Single substitutions in an antibody Fv directed at toxin CcdB

The target was toxin CcdB from Rhodobacterales, with the sequence: MTQATIHRLHGGGELVCRIQTDLGIETPYILCAPILPRSDWGALVPKLHIPFHLDDRPHVILMSQMVALPAAQIGPAIGDASACRDDIVAAVDLLVSGF

The starting Fv, its heavy (H:) and light (L:) chains each numbered sequentially, was: VH: EVQLVESGGGLVQPGGSLRLSCAASGFTFSQYGMNWVRQAPGKGLEWVGEILRESSDYTTHYAESVKGRFTISRDDSKNSLYLQMNSLKTEDTAVYYCARFDRSIFNFNKDPHYSDPWGQGTTVTVSS VL: DIVMTQTPLSLSVTPGQPASISCKSSQSVLNFLGRNKLNWVLQKPGQSPQRLIYEASKRFSGVPDRFSGSGSGTDFTLKISRVEAEDVGVYYCMQLFGLPTFGQGTKLEIK

Here is the predicted structure of the unmutated complex.
Amino acid sequence: MTQATIHRLHGGGELVCRIQTDLGIETPYILCAPILPRSDWGALVPKLHIPFHLDDRPHVILMSQMVALPAAQIGPAIGDASACRDDIVAAVDLLVSGF
Amino acid sequence: EVQLVESGGGLVQPGGSLRLSCAASGFTFSQYGMNWVRQAPGKGLEWVGEILRESSDYTTHYAESVKGRFTISRDDSKNSLYLQMNSLKTEDTAVYYCARFDRSIFNFNKDPHYSDPWGQGTTVTVSS
Amino acid sequence: DIVMTQTPLSLSVTPGQPASISCKSSQSVLNFLGRNKLNWVLQKPGQSPQRLIYEASKRFSGVPDRFSGSGSGTDFTLKISRVEAEDVGVYYCMQLFGLPTFGQGTKLEIK
């Protein structure tokens, strides 16, 4: 189970949430959403910007800024946003289908 | 007004230590990675190192020429950036600038100001 | 480290004439988001450096439109369409793809 794991990118240490499931298929690029501290982001768009806490600090998952990242750039898991999984899937549905 | 002001430069003997400071104002300092850049007399610009923001775990990186001798830190509550320089060599003689630019791939804190914030520089002379 | 090579290293220009500076990187500075992490920096005599261009072609606010940047990947050019006396100084390309590195600088003078 690797969906909704939290990683730092190599190099700059940016936080991302893995959106892509691990269906037993290795892909060279992995679909992720950026994570920012809540204080770094303005108004939230409902359903597309998902607030949560990481290490007791408010953060936001930016589903509207999803990006496929090279697997080699993604560091080891440092946390877990699995409590947000239903919200994450709903955001993908909204972006892809409008519902 | 966006400003960066360096201080702490001076004359020091080889092997000595010196601590530079950079005071930031006019912008939300904690949202940006910060850099030190130096310029030896009559020479070009040389990047010294960086310290990333809290969301990037304050990660630091250094140019090979200073790695192990220089340490960058920041205090976001004081809007301050620091450069601790140890085991100084004559080739470290330069004007030292602090600068706000970062290489974050997401670029969400992009700030298209007219004046790219570099300080005025502080001079470090390492002489025997 | 990504090596940045500028040509020419020195340039004398009659006022009102164009100038062109080339910067070549040892590896691509185009990131996987399609952004060229290439900057142009000017240091006027006696002053601190200032960035003119970011992402190869985008001017910072307040930079005159006679400055234009172009190029992608490894090959970049800064052009000044009509050089003015205030444009004298040293121009550096700088990449922010990896750990930052600068070119050697191009000194622009008025002749």
């Amino acid at each position: 189970m690797t969906q909704a794991t939290i990683h730092r990118l190599h190099g700059g240490g940016e936080l991302v949430c893995r959106i892509q499931t691990d269906l037993g298929i290795e892909t060279p690029y992995i679909l992720c959403a950026p994570i920012l501290p809540r204080s770094d982001w303005g108004a939230l768009v409902p359903k597309l910007h998902i607030p949560f806490h990481l290490d007791d600090r408010p953060h936001v998952i930016l589903m509207s800024q999803m990006v496929a990242l090279p697997a080699a750039q993604i560091g080891p898991a440092i946390g877990d946003a699995s409590a947000c999984r239903d919200d994450i899937v709903a955001a993908v549905d909204l972006l892809v289908s409008g519902f | 007004e966006v400003q960066l002001v360096e201080s702490g430069g001076g004359l020091v003997q080889p092997g000595g230590s010196l601590r530079l400071s950079c005071a930031a104002s006019g912008f939300t300092f904690s949202q940006y990675g910060m850099n030190w850049v130096r310029q030896a007399p009559g020479k070009g610009l040389e990047w010294v190192g960086e310290i990333l923001r809290e969301s990037s775990d304050y990660t630091t990186h250094y140019a090979e020429s200073v790695k192990g001798r220089f340490t960058i830190s920041r205090d976001d509550s004081k809007n301050s950036l620091y450069l601790q320089m140890n085991s100084l060599k004559t080739e470290d003689t330069a004007v030292y600038y602090c600068a706000r630019f970062d290489r974050s791939i997401f670029n969400f804190n992009k700030d298209p100001h007219y004046s790219d914030p570099w300080g005025q520089g502080t001079t470090v002379t390492v002489s025997s | 480290d990504i090596v940045m090579t500028q040509t020419p290293l020195s340039l004398s220009v009659t006022p009102g004439q164009p100038a062109s500076i080339s910067c070549k990187s040892s590896q691509s500075v185009l990131n996987f988001l399609g952004r060229n992490k290439l900057n142009w920096v000017l240091q006027k005599p006696g002053q601190s450096p200032q960035r003119l261009i970011y992402e190869a072609s985008k001017r910072f606010s307040g930079v005159p439109d006679r400055f234009s940047g172009s190029g992608s990947g490894t090959d970049f050019t800064l052009k000044i369409s009509r050089v003015e006396a205030e444009d004298v100084g040293v121009y550096y390309c700088m990449q922010l793809f990896g750990l930052p590195t600068f070119g050697q600088g191009t000194k622009l003078e008025i002749k």

All structures and binding outcomes described here were computational predictions, and none was tested by experiment.

The first design carried H:p.Ile105Leu in CDR-H3, and its predicted outcome was no real change in binding. H:Ile105 had packed against target Leu9 and Glu14 and formed a backbone hydrogen bond with the latter. Leucine kept both interactions with target Glu14 but gave up the packing on Leu9, apparently at little cost. The starting Fv remained the incumbent, the best design so far and the basis for the next substitution.

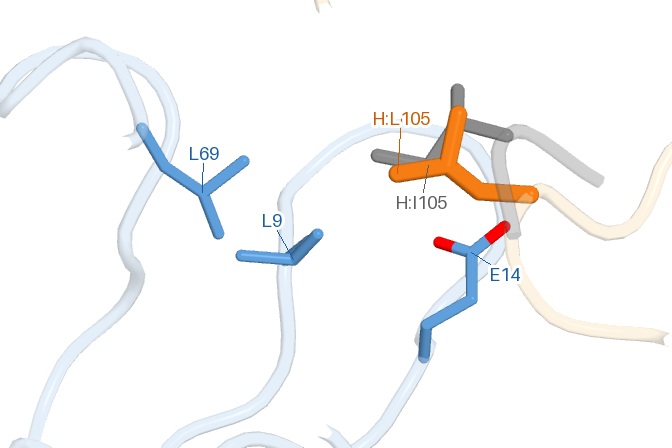
H:p.Ile105Leu is shown with the old side chain in gray, the new one in orange, and target Leu9, Glu14 and Leu69 in blue. Here and below, any dashes link polar atoms that lie close in one sampled model; the text goes by what most predictions agree on, which may be fewer bonds.

Given H:p.Gln31Asn in CDR-H1, binding was expected to be essentially unaltered. Glutamine had only grazed target Ser39 and Asp40, and the shorter asparagine did the same. The length of an amide side chain at the margin of the interface seemed to matter little, and the substitution was not kept.

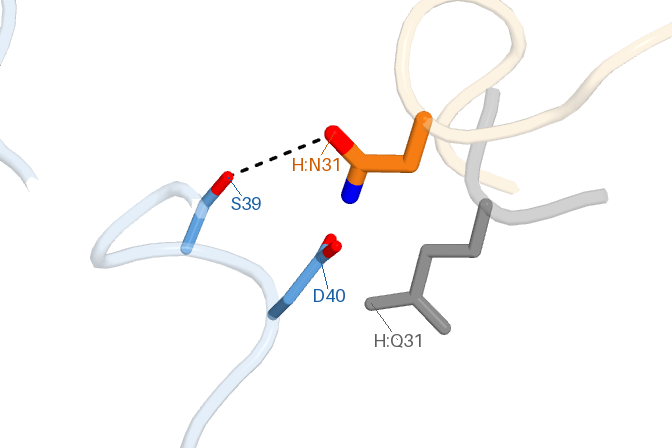
H:p.Gln31Asn is shown beside target Ser39 and Asp40.

Predicted affinity for the H:p.Ile105Pro variant fell sharply. Whereas isoleucine had rested on target Leu9 and Glu14, the proline variant could not be placed reliably on the target. Proline lacks an amide hydrogen and restricts the main chain, so it may have been incompatible with the backbone hydrogen bond to target Glu14 that both isoleucine and leucine made. The incumbent stood.

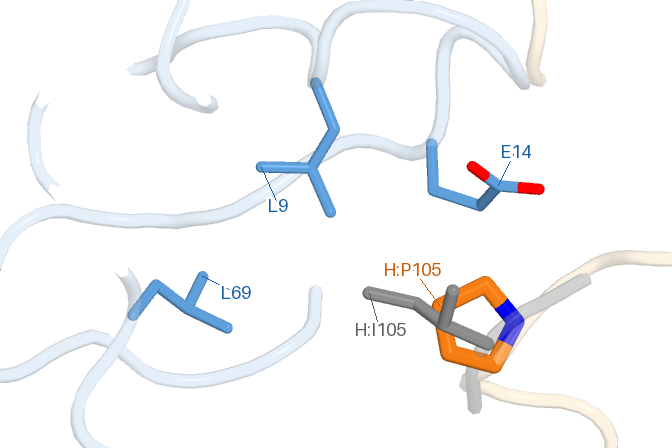
H:p.Ile105Pro is drawn with target Leu9, Glu14 and Leu69.

In the H:p.Phe108Pro variant, the modelled hold on the target was far weaker. The CDR-H3 phenylalanine had lain against a largely nonpolar patch formed by target Pro34, Leu36, Trp41, Leu62 and Gln65. With proline, no dependable complex emerged, and the design was set aside. Loss of the broad aromatic surface and distortion of the loop were both plausible causes, which this substitution could not separate.

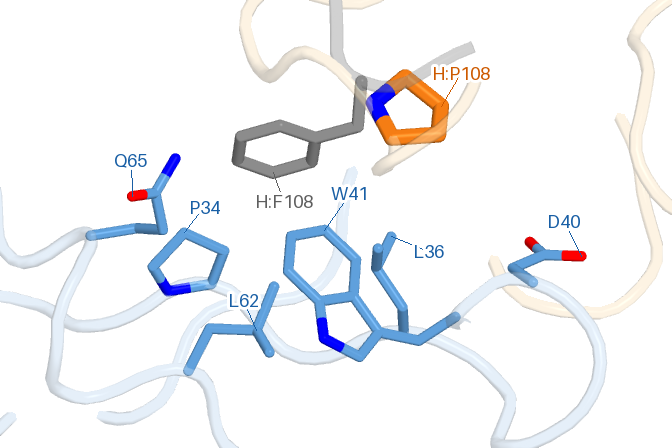
H:p.Phe108Pro is shown among target Pro34, Leu36, Trp41, Leu62 and Gln65.

The computed outcome of L:p.Phe32Pro, in CDR-L1, was a gain in binding. Phenylalanine had contacted target Leu69, Pro70 and Gln73, while proline reached only Leu69 and Pro70. This smaller footprint did not explain the improvement, although proline may have steadied the loop in a suitable shape while still offering a nonpolar surface. The design became the incumbent, and L:Pro32 was carried forward.

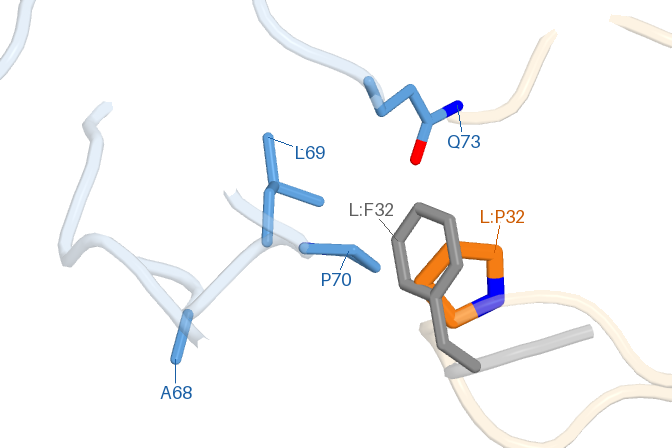
L:p.Phe32Pro is shown next to target Ala68, Leu69, Pro70 and Gln73.

With H:p.Ile105Leu introduced on this new background, binding was expected to stay about the same. In the incumbent, isoleucine packed on target Leu9 and made its backbone hydrogen bond to target Glu14. Leucine preserved the bond and packed on Glu14 instead, in what appeared to be an even exchange. H:Ile105 was retained.

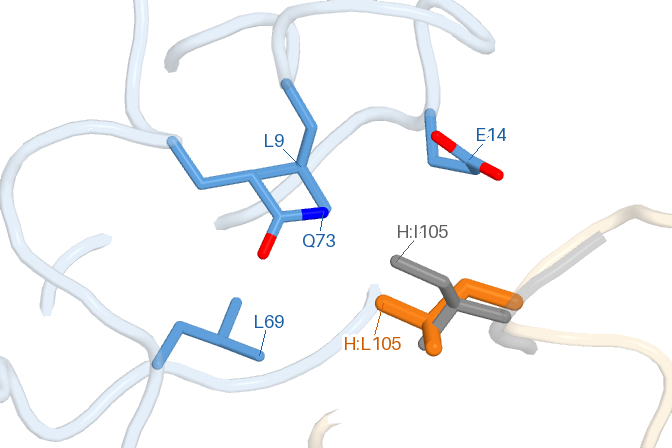
H:p.Ile105Leu is drawn with target Leu9, Glu14, Leu69 and Gln73.

Predicted affinity for the H:p.Ser55Tyr variant, altered in CDR-H2, rose greatly. Serine had made a backbone hydrogen bond to target Arg8 and packed only against target Pro37. Tyrosine kept both interactions, extended the packing across target Glu14, Leu15, Ile35 and Leu36, and hydrogen-bonded to the backbone of Leu15 and Ile35. Its ring probably filled space that serine had left empty, while bringing a hydroxyl within reach of main-chain groups on the target's strands. Elsewhere, H:Asn109 gained a hydrogen bond to the backbone of target Asp40 and packing on target Trp41, and L:Pro32 lost its contact with target Pro70. This design, carrying both L:Pro32 and H:Tyr55, became the incumbent.

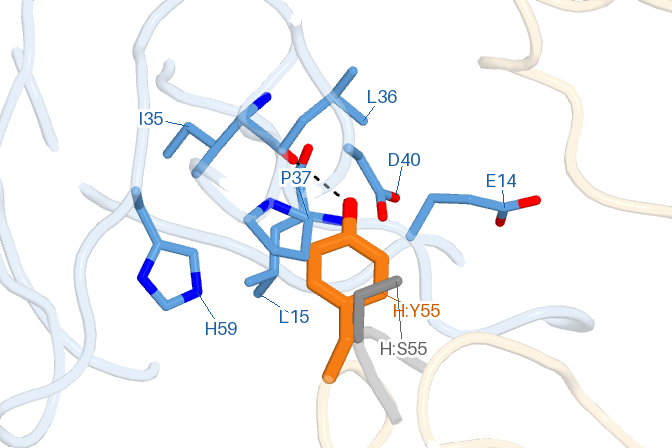
H:p.Ser55Tyr is shown among target Glu14, Leu15, Ile35, Leu36 and Pro37.

When H:p.Ile105Leu was made alongside H:Tyr55, the predicted hold on the target was effectively unchanged. Leucine again maintained the backbone hydrogen bond and packing with target Glu14, without isoleucine's contact with target Leu9. The two aliphatic isomers thus seemed interchangeable in each of these backgrounds, and the incumbent was kept.

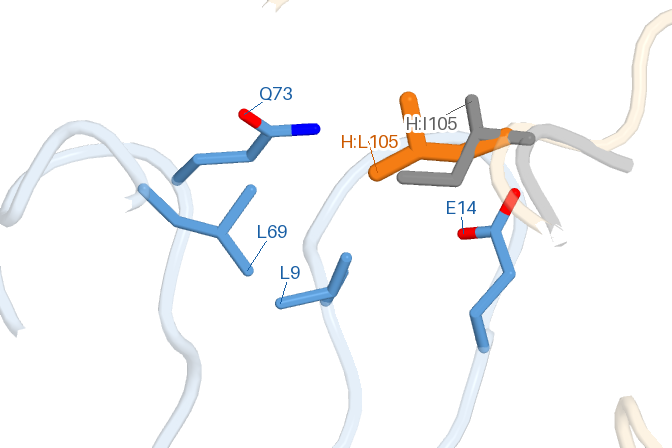
H:p.Ile105Leu is shown beside target Leu9, Glu14, Leu69 and Gln73.

For H:p.Ser104Glu in CDR-H3, the predicted outcome was a gain in binding. The serine, hydrogen-bonded to target Glu14 in the starting complex, made only glancing contact with it in the incumbent. Glutamate lay close to target Asp40, a pairing of like charges that would ordinarily be unfavorable. The contacts therefore did not account for the result. H:Glu104 joined the two earlier substitutions in a new incumbent.

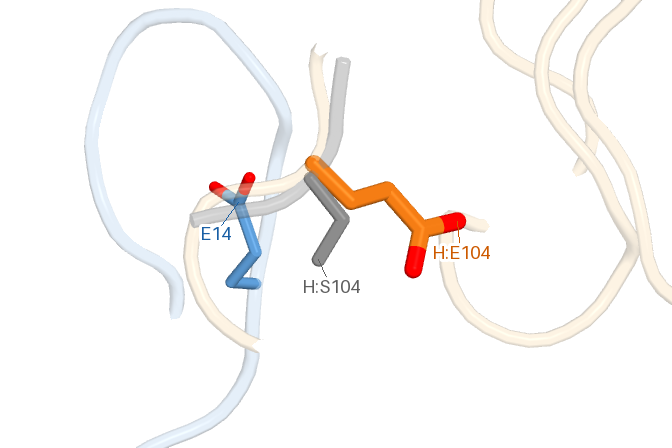
H:p.Ser104Glu is drawn with target Glu14.

Given H:p.Arg103Ser at the adjacent position, diminished binding was expected. Arginine had only brushed target Gly11, Gly12 and Glu14, and serine kept a faint contact with Glu14 alone. Further along CDR-H3, however, a salt bridge between H:Lys110 and target Asp40 was lost. The arginine may have helped to position the loop, or supplied useful positive charge near the target's acidic residues. It was left in place.

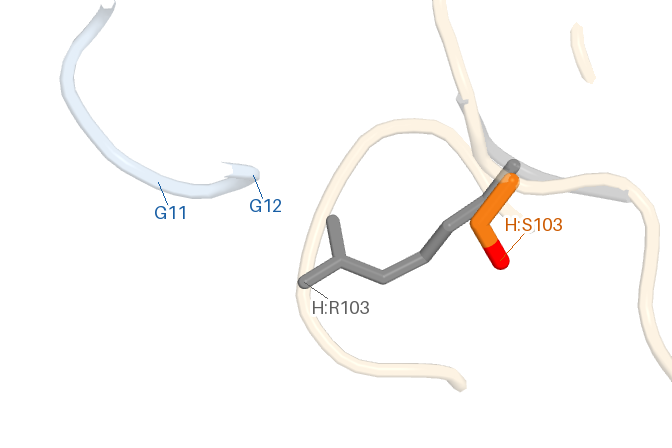
H:p.Arg103Ser is shown near target Gly11 and Gly12.

Computed affinity for the H:p.Ile105Asn variant dropped steeply. Isoleucine had packed on target Glu14 and bonded to it through the backbone, but the asparagine variant yielded no trustworthy bound structure and was discarded. Asparagine is close to leucine in size and, unlike proline, retains an amide hydrogen in its main chain. The results together suggested that this position needed a nonpolar side chain as well as an ordinary backbone.

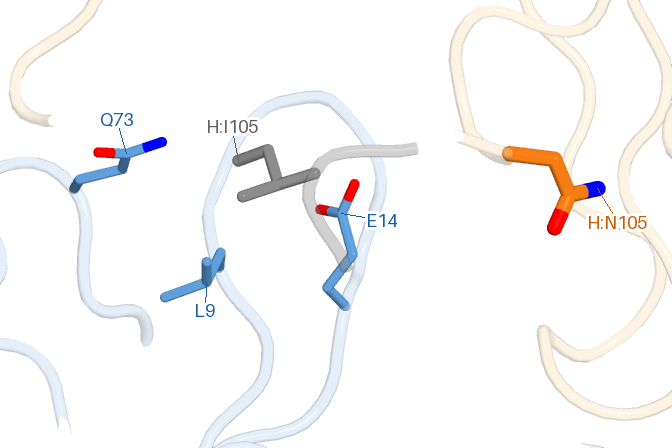
H:p.Ile105Asn is laid onto the earlier design's pose, with target Leu9, Glu14 and Gln73.

In the H:p.Phe108Ser variant, the binder's predicted hold was weaker. Phenylalanine had packed against target Pro34, Trp41, Leu62 and Gln65, whereas serine made no persistent contact, presumably being too small and polar to cover the patch. H:Asn109 lost its hydrogen bond to the backbone of target Asp40, and H:Lys110 its salt bridge to that residue. A new hydrogen bond from H:Asn107 to target Asp40 and packing of H:Tyr55 on target Ile35 did not make up the difference. As both serine and proline fared worse here, the ring itself probably mattered, and it was retained.

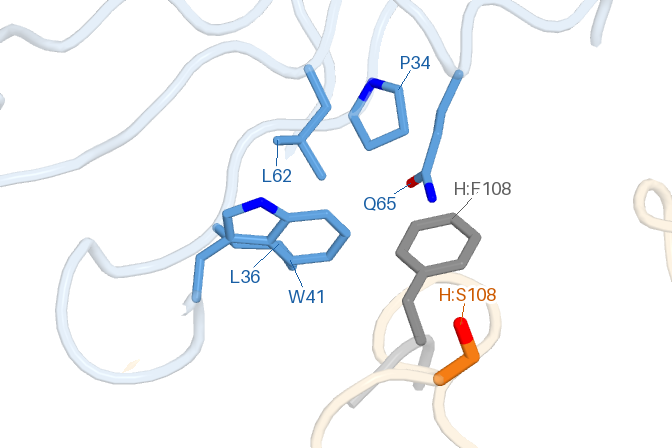
H:p.Phe108Ser is shown among target Pro34, Leu36, Trp41, Leu62 and Gln65.

The modelled outcome of H:p.Phe106Asn, also in CDR-H3, was a large loss of binding. Phenylalanine had sat against target Leu9, Glu14, Val16 and Pro34, a mostly hydrophobic surface on the strands. No binding arrangement could be assigned with confidence to the variant. A small polar amide was probably a poor replacement for the ring in such surroundings, and the incumbent stood.

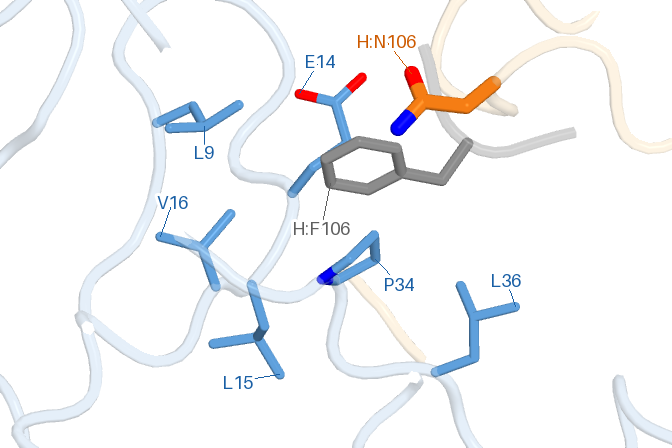
H:p.Phe106Asn is superimposed on the earlier design's pose, with target Leu9, Glu14, Val16 and Pro34.

Given H:p.Phe106Tyr, binding was expected to be greatly diminished. Tyrosine preserved the ring that had contacted target Leu9, Glu14, Val16 and Pro34, yet the position of this variant on the target was also uncertain. The added hydroxyl may have lacked room or a hydrogen-bonding partner, in contrast to H:Tyr55, which had target backbone within reach. The substitution was not adopted.

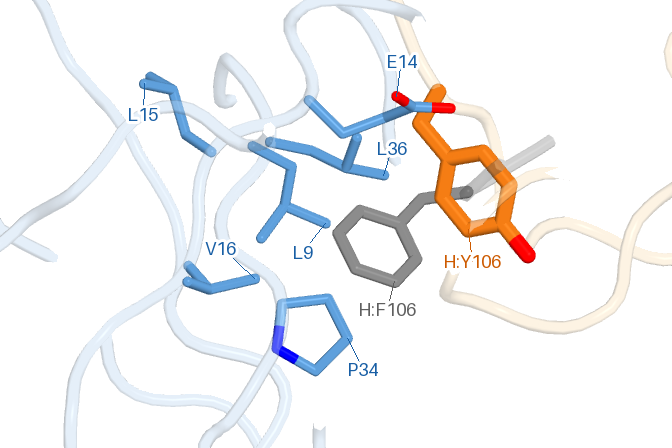
H:p.Phe106Tyr is drawn with target Leu9, Glu14, Val16 and Pro34.

Predicted affinity for the H:p.Arg53Lys variant, altered in CDR-H2, went down by a wide margin. Arginine had formed a salt bridge with target Asp40, but lysine, despite its equal charge, found no lasting partner. The bridge from H:Lys110 to the same aspartate also disappeared, as did the packing of H:Asn109 on target Trp41. New contacts arose from H:Ser56 to the backbone of target Gly13, from H:Ile105 to target Gln73 and from H:Phe106 to target Val67, suggesting a shifted fit. The longer reach and planar guanidinium group of arginine were probably what suited the site, and it was kept.

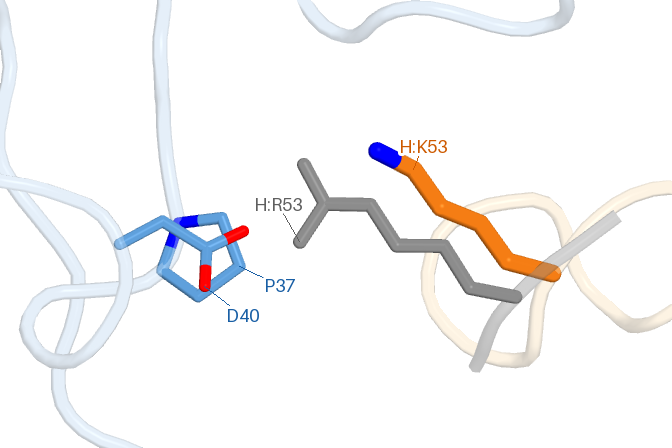
H:p.Arg53Lys is shown beside target Pro37 and Asp40.

In the H:p.Phe106Met variant, the computed hold on the target was much weaker. There was no reliable complex in which to compare methionine with phenylalanine's packing on target Leu9, Glu14, Val16 and Pro34. Methionine is nonpolar but flexible and has no flat face. Taken with asparagine and tyrosine, it implied that the site required both the shape and the nonpolar character of a phenyl ring. The incumbent was unchanged.

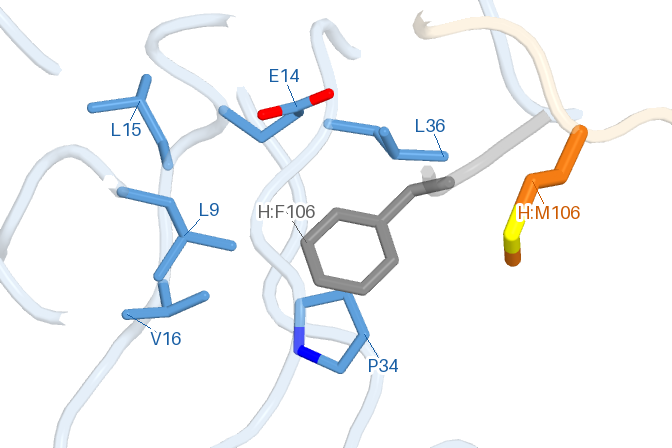
H:p.Phe106Met is laid onto the earlier design's pose, with target Leu9, Glu14, Val16 and Pro34.

The predicted outcome of H:p.Arg53Thr was a severe loss of binding. Short and uncharged, threonine could not reproduce arginine's salt bridge to target Asp40, and the variant had no well-defined placement on the target. Since lysine had also fared badly, the position appeared to depend on the geometry of arginine and not on charge alone. The substitution was not carried forward.

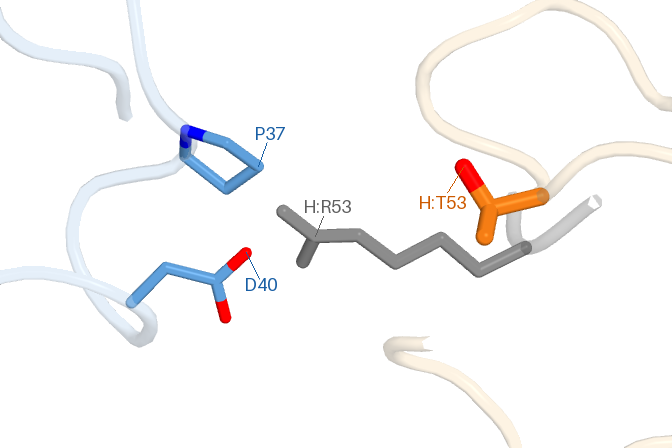
H:p.Arg53Thr is drawn with target Pro37 and Asp40.

The best design overall combined L:p.Phe32Pro, H:p.Ser55Tyr and H:p.Ser104Glu. Its interface was modelled with confidence, and it was predicted to bind far better than the starting Fv. Its sequence was: VH: EVQLVESGGGLVQPGGSLRLSCAASGFTFSQYGMNWVRQAPGKGLEWVGEILREYSDYTTHYAESVKGRFTISRDDSKNSLYLQMNSLKTEDTAVYYCARFDREIFNFNKDPHYSDPWGQGTTVTVSS VL: DIVMTQTPLSLSVTPGQPASISCKSSQSVLNPLGRNKLNWVLQKPGQSPQRLIYEASKRFSGVPDRFSGSGSGTDFTLKISRVEAEDVGVYYCMQLFGLPTFGQGTKLEIK

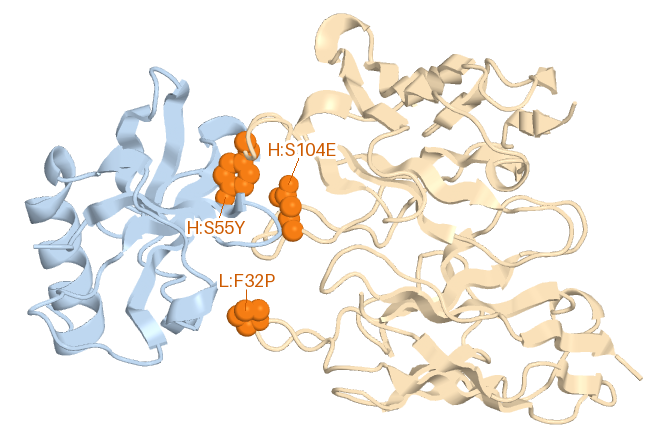
The whole final complex is shown with the target in pale blue, the binder in pale orange, and the side chains of L:Pro32, H:Tyr55 and H:Glu104 as orange spheres.

Taken together, the predictions favored an interface carried by CDR-H2 and CDR-H3. In CDR-H2, H:Tyr55 gave the largest improvement, combining aromatic packing with hydrogen bonds to the backbone of target Leu15 and Ile35, while H:Arg53 paired with target Asp40. In CDR-H3, the preferred side chains were isoleucine or leucine at H:105, phenylalanine at H:106 against target Leu9, Val16 and Pro34, and phenylalanine at H:108 against the patch around target Trp41 and Leu62. H:Arg103 was worth keeping despite its marginal contacts, and H:Glu104 and L:Pro32 were favored for reasons the contacts left unclear. Salt bridges from H:Glu54, H:Asp57 and H:Lys110 to target Arg57, Arg8 and Asp40, respectively, also featured in the best design, although those positions were not varied.

The predictions disfavored proline or a small polar residue at H:105 and H:108, and every replacement tried for H:Arg53 or H:Phe106. At those two positions even the usually conservative exchanges, arginine to lysine and phenylalanine to tyrosine, carried a large predicted cost, so the target appeared to select for the particular side chain as well as its general chemistry.